Changing a nanobody against an EfeO-type cupredoxin-like domain

The target is an EfeO-type cupredoxin-like domain-containing protein from the Terrabacteria group, possibly just one domain of it: MTVTEHEWAIQLPSEIPSGAVTFSVKNDGAVEHNFVIQETEQRLDGIQPGQTKTLQATLQPGTYNIVCDIPGHSEAGMKATVTVK

The starting binder is a nanobody: EVQLVESGGGLVQAGGSLRLSCAASGSDFDYLLIGWYRQAPGKQRVVVASIFNSGITAYSNSVKGRFTISRDNAKNTVYLQMNSLKPEDTAVYYCWLLSLSKEEYWGQGTQVTVSS

The site takes in the target's loop residues E7, W8, A30, V31, Q48, P49, I70, P71 and G72, and its helical residues H73, E75 and A76. Numbering is sequential along each chain, not an antibody scheme.

The structures, and every verdict on whether binding rises, falls or holds, are computed rather than measured. Each mutant changes the nanobody and is compared with the baseline, the best design so far. The first baseline is the starting sequence, which has no reliable predicted pose.

If we make S50E+F52T in CDR2, do we lose affinity? Result: yes, predicted affinity falls. The changes add an acid and trade an aromatic ring for a small polar group. Neither design docks convincingly, so contacts cannot explain the drop.

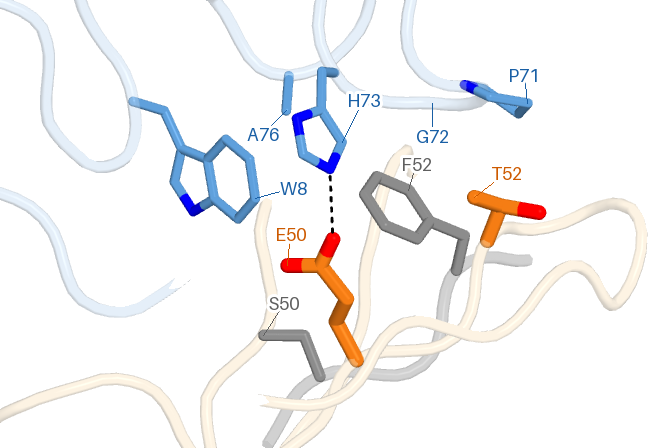
S50E+F52T near target W8, P71, G72, H73 and A76, with old side chains gray, new ones orange and target residues blue. Throughout, dashed lines are the polar contacts of just the one model drawn; the discussion ignores those that don't recur across predictions.

After L33F in CDR1, does binding go down? Result: yes, the model says it does. Phenylalanine is bulkier than leucine, but the pose remains too uncertain to say what it touches.

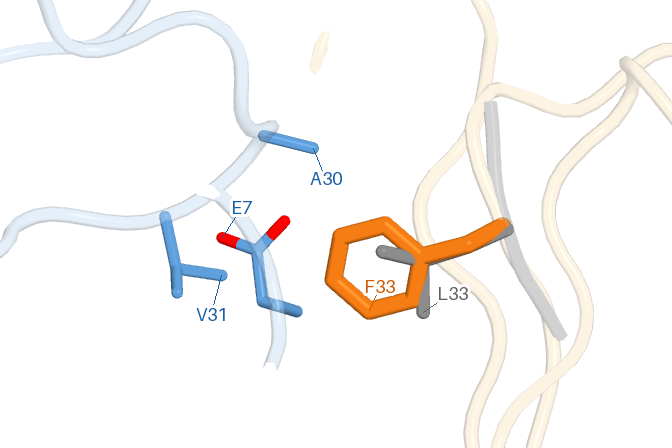
L33F near target E7, A30 and V31, with the old binder laid onto the new pose.

How does L33F+F52W compare with the baseline? Result: it is predicted to bind more weakly. Enlarging both hydrophobic side chains still yields no dependable interface to interpret.

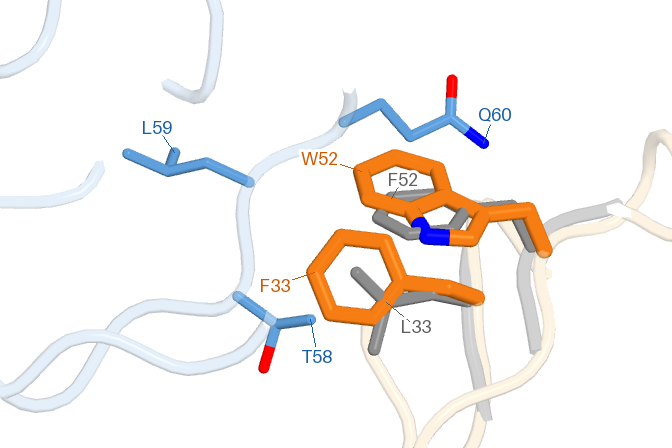
L33F+F52W near target T58, L59 and Q60, with the old binder laid onto the new pose.

Is binding lost with F52L+L98T? Result: yes, computed binding declines. Both side chains shrink, and position 98 in CDR3 becomes more polar. The nanobody's placement is still unresolved, and the starting sequence remains the baseline.

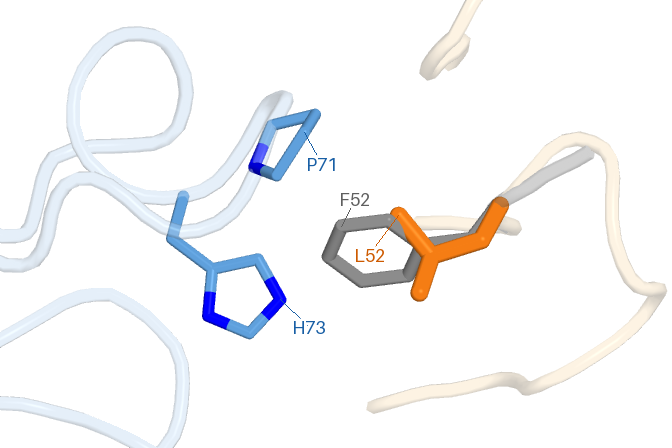
F52L near target P71 and H73, with the old binder laid onto the new pose.

Does A58D in CDR2 enhance affinity, reduce it or leave it alone? Result: it is predicted to enhance it. A credible pose appears, with D58 resting against target V31 and hydrogen bonding to target H73. Alanine's side chain cannot make that bond, so the carboxylate plausibly helps fix the nanobody in place. This mutant becomes the baseline.

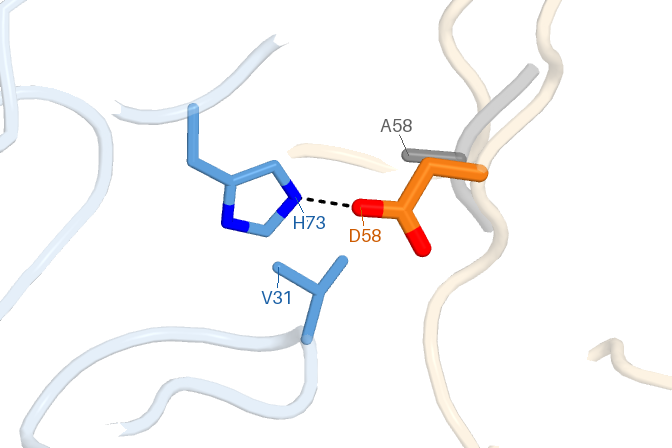
A58D with target V31 and H73.

If we make Y59F in CDR2, do we lose affinity? Result: no, predicted affinity is about the same. Either ring only grazes target V31, which suggests the tyrosine hydroxyl does little here. The baseline keeps Y59.

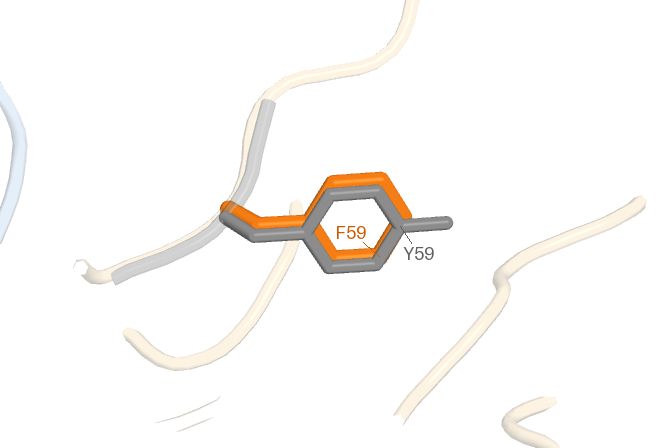
Y59F, with no target residue close enough to draw.

After S50V+Y59V, does binding go down? Result: no, modelled binding goes up sharply. The binder's S50 hardly reaches target W8, whereas V50 packs against it, a natural match of hydrocarbon and indole ring. Position 59 still just brushes target V31, and binder I56 loses touch with target P71. The contacts point to V50, though neither change is tested alone. Both enter the baseline.

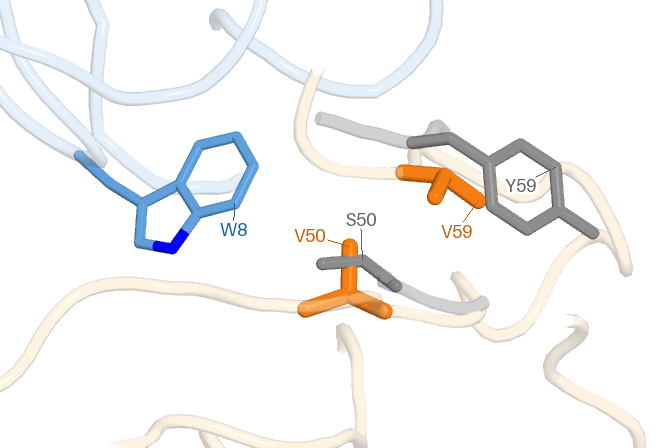
S50V+Y59V with target W8.

How does L32K+F52Y compare with the baseline? Result: it is expected to bind far more weakly. In the baseline, L32 in CDR1 skims target E75, and F52 lies against target W8 and G72. The mutant has no trustworthy pose. Lysine might seem a good partner for E75, but the added charge, the added hydroxyl or both may disrupt a largely nonpolar contact.

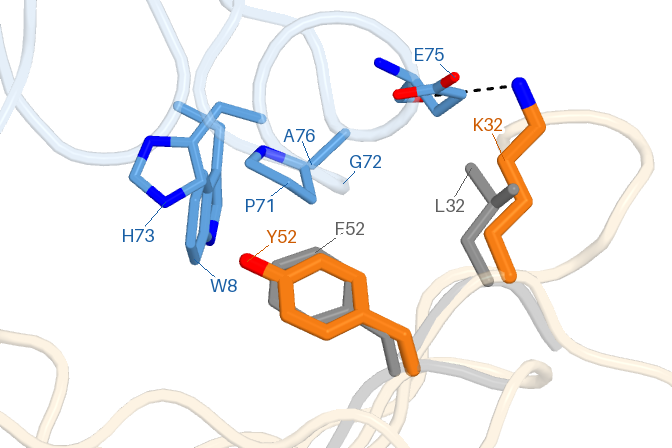
L32K+F52Y near target W8, P71, G72, H73, E75 and A76.

Is binding lost with F52L alone? Result: no, it is roughly preserved in the prediction. Leucine keeps the contact with target G72 and trades target W8 for P71, which binder I56 also regains. An aromatic ring seems optional here if another hydrophobic group fills in. With no clear gain, F52 stays.

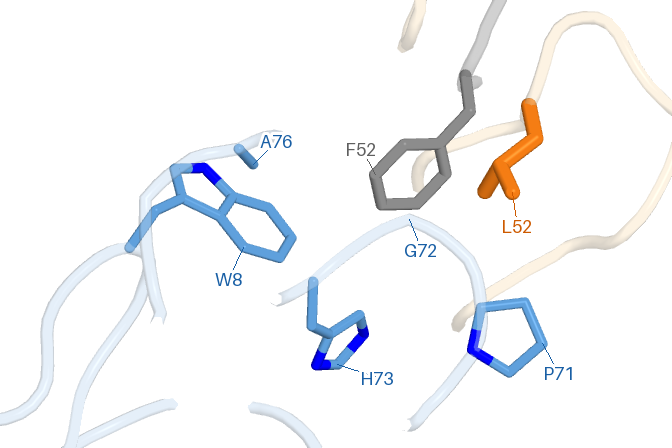
F52L with target W8, P71, G72, H73 and A76.

Is V50Y enhancing, reducing or neutral for affinity? Result: affinity-reducing, by the computation. Tyrosine still packs on target W8 and adds a hydrogen bond to target H73. However, binder D58 loses its own bond to H73 and its contact with target V31. The larger ring appears to displace a useful partner, so V50 is kept.

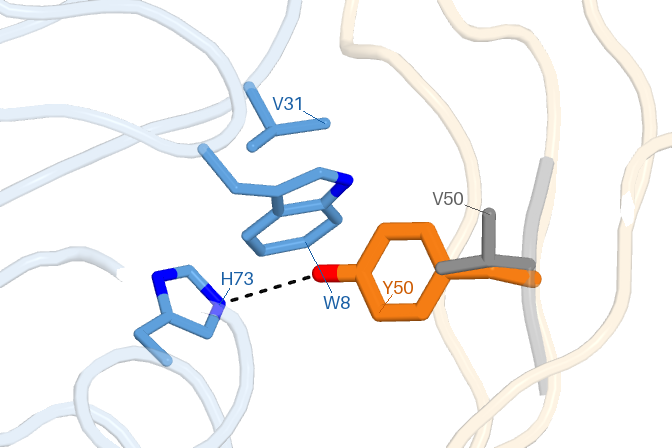
V50Y with target W8, V31 and H73.

If we make V50S+D58L, do we lose affinity? Result: yes, predicted affinity falls steeply. Serine gives up the valine that packed on target W8, and leucine cannot hydrogen bond to target H73. The pose becomes unreliable again, consistent with these positions anchoring it, though we cannot divide the blame.

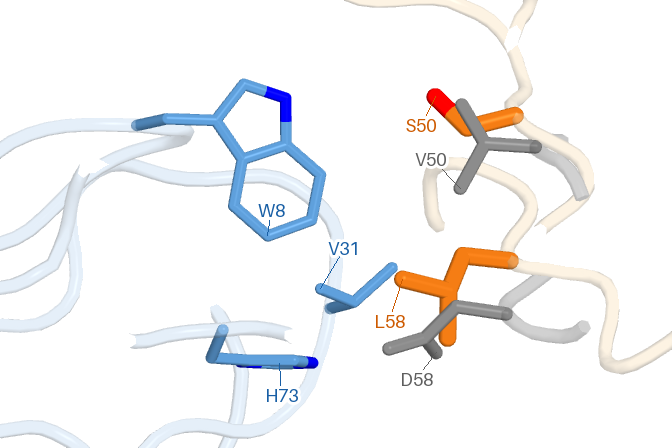
V50S+D58L near target W8, V31 and H73.

After L32Y+D58N, does binding go down? Result: yes, predicted binding drops. Where L32 barely reached target E75, Y32 packs on E75 and A76 and hydrogen bonds to E75 and the target's G72 backbone. Binder K102 also no longer sits near the like charge of target K79. N58 keeps the bond to target H73, but lacks aspartate's charge and its packing on target V31. That loss may outweigh the apparent gains, although the pair leaves this open. The baseline stands.

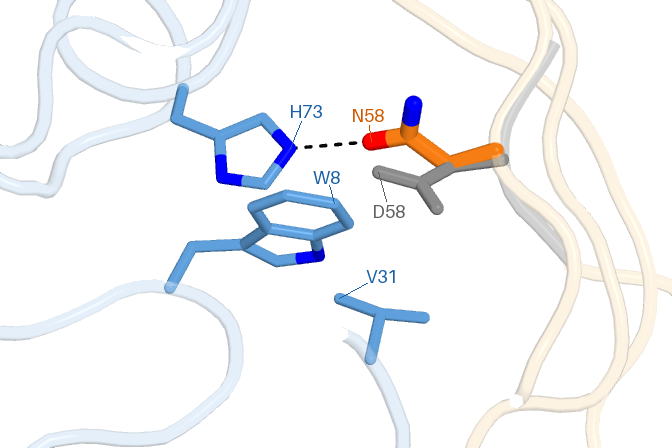
D58N with target W8, V31 and H73.

How does L33F+K102L compare with the baseline? Result: it is predicted to bind far more tightly. F33 keeps leucine's contacts with target W8 and A76 and also reaches G72. In CDR3, K102 hydrogen bonded to the backbone of target E75 but sat close to target K79. L102 gives up that bond and only brushes E75 and A76, yet it removes the likely repulsion.

Nearby, binder L32 settles on target A76, and binder F52 and I56 pick up target P71, with F52 leaving W8. L33F alone hurt the starting design, so its value may depend on an established pose, or K102L may supply the gain. Both join the baseline.

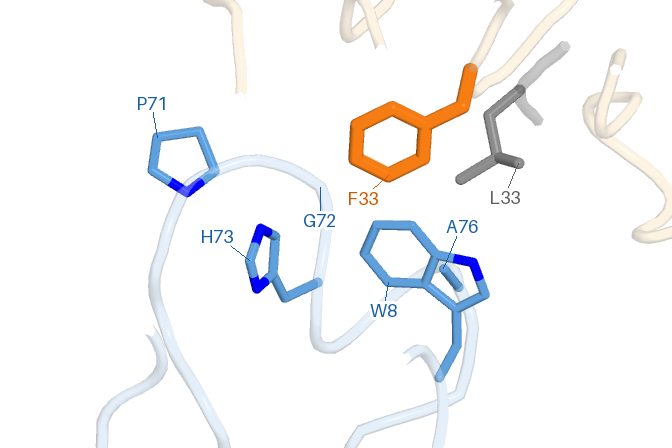
L33F with target W8, P71, G72, H73 and A76.

Is binding lost with L32D+L102G? Result: yes, modelled binding declines heavily. Neither new residue holds a steady contact, leaving target E75 and A76 without their leucine partners. Binder F33 shifts from target W8 and G72 toward E75, and F52 moves from target P71 to W8. Aspartate may be repelled by E75, while glycine may loosen CDR3. Both leucines stay.

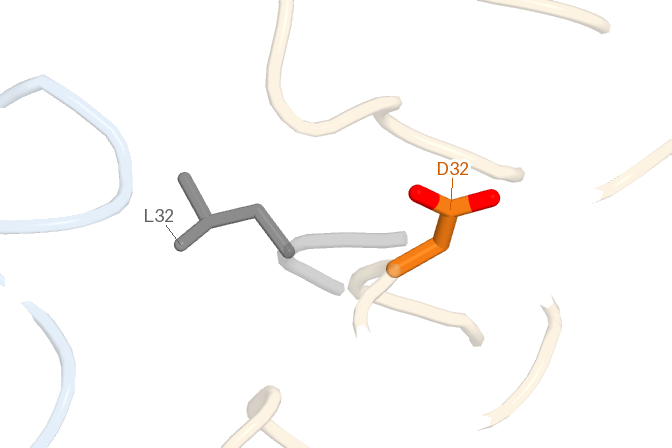
L32D with the old binder laid onto the new pose and no target residue close enough to draw.

Is I56M+L102F enhancing, reducing or neutral? Result: strongly affinity-reducing in the prediction. M56 in CDR2 packs on target P71, as isoleucine did. F102 skims target E75 but no longer A76, and binder L32 loses A76 too. The ring may fit poorly beside the helix, but these modest shifts do not fully explain so large a drop. The baseline is unchanged.

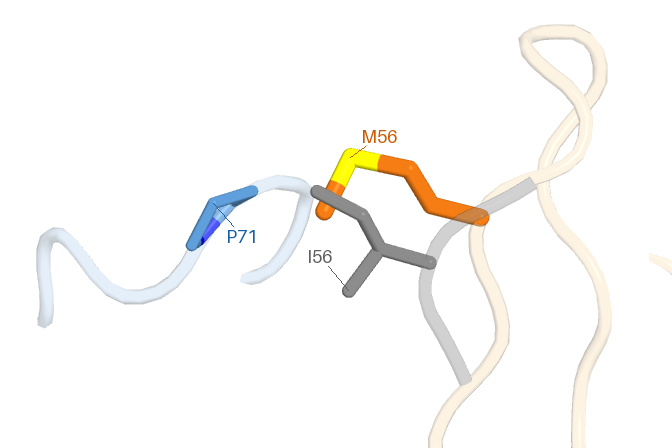
I56M with target P71.

If we make F52M+W96L, do we lose affinity? Result: yes, computed affinity falls. M52 keeps target G72 but loses P71. In CDR3, W96 packed on target W8, while the smaller leucine makes no lasting contact. Binder F33 also loses target G72 and A76, and D58 loses target V31. One or both of the removed rings probably help seat the rest of the interface.

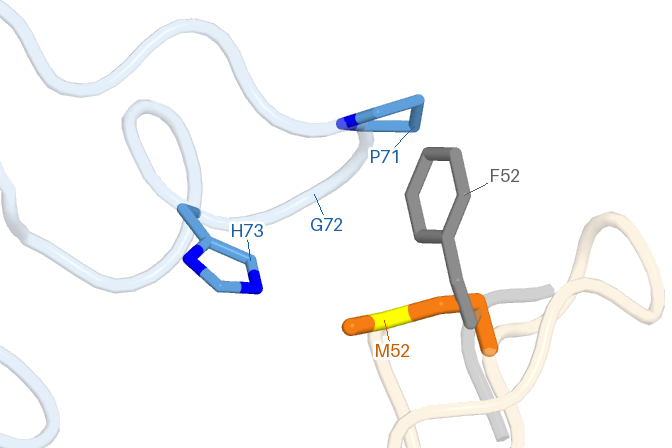
F52M with target P71, G72 and H73.

The best design overall carries L33F+S50V+A58D+Y59V+K102L. It has a confidently modelled interface and is predicted to bind far better than the start: EVQLVESGGGLVQAGGSLRLSCAASGSDFDYLFIGWYRQAPGKQRVVVAVIFNSGITDVSNSVKGRFTISRDNAKNTVYLQMNSLKPEDTAVYYCWLLSLSLEEYWGQGTQVTVSS

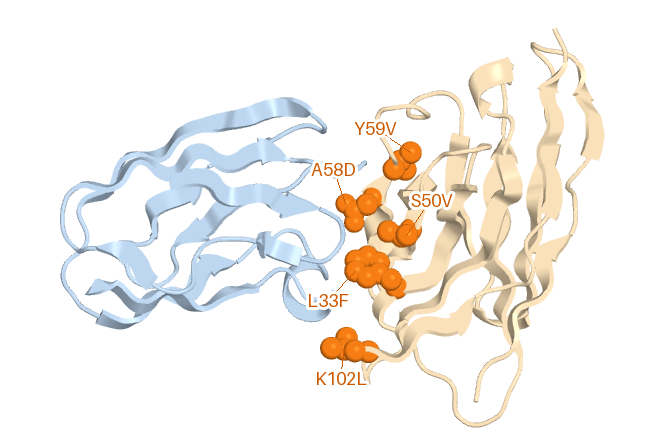
The final complex, with the target pale blue, the binder pale orange and side chains that differ from the start as orange spheres.

So what does this target want? The predictions favor hydrophobic cover for target W8, supplied by the binder's F33, a compact V50 and W96. They favor aspartate at binder position 58, bonded to target H73 and resting on V31. Target P71 and G72 suit nonpolar partners: binder I56 on P71, and phenylalanine at 52, where leucine did about as well when tried. Target A76 takes binder L32, F33 and L98, with an uncharged leucine nearby at 102.

The framework contributes too, though these positions were never varied. Binder Y37 hydrogen bonds to target W8, V47 packs on target E7, and S60 on target A30. Binder N61 bonds to target Q48 and the A30 backbone and rests on P49.

The predictions disfavor a bulky residue at 50 that displaces D58. From paired changes, they more tentatively disfavor charge at 32, replacing D58, shrinking W96, and lysine, glycine or phenylalanine at 102. An extra hydrogen bond is worth having only if the contacts around it survive.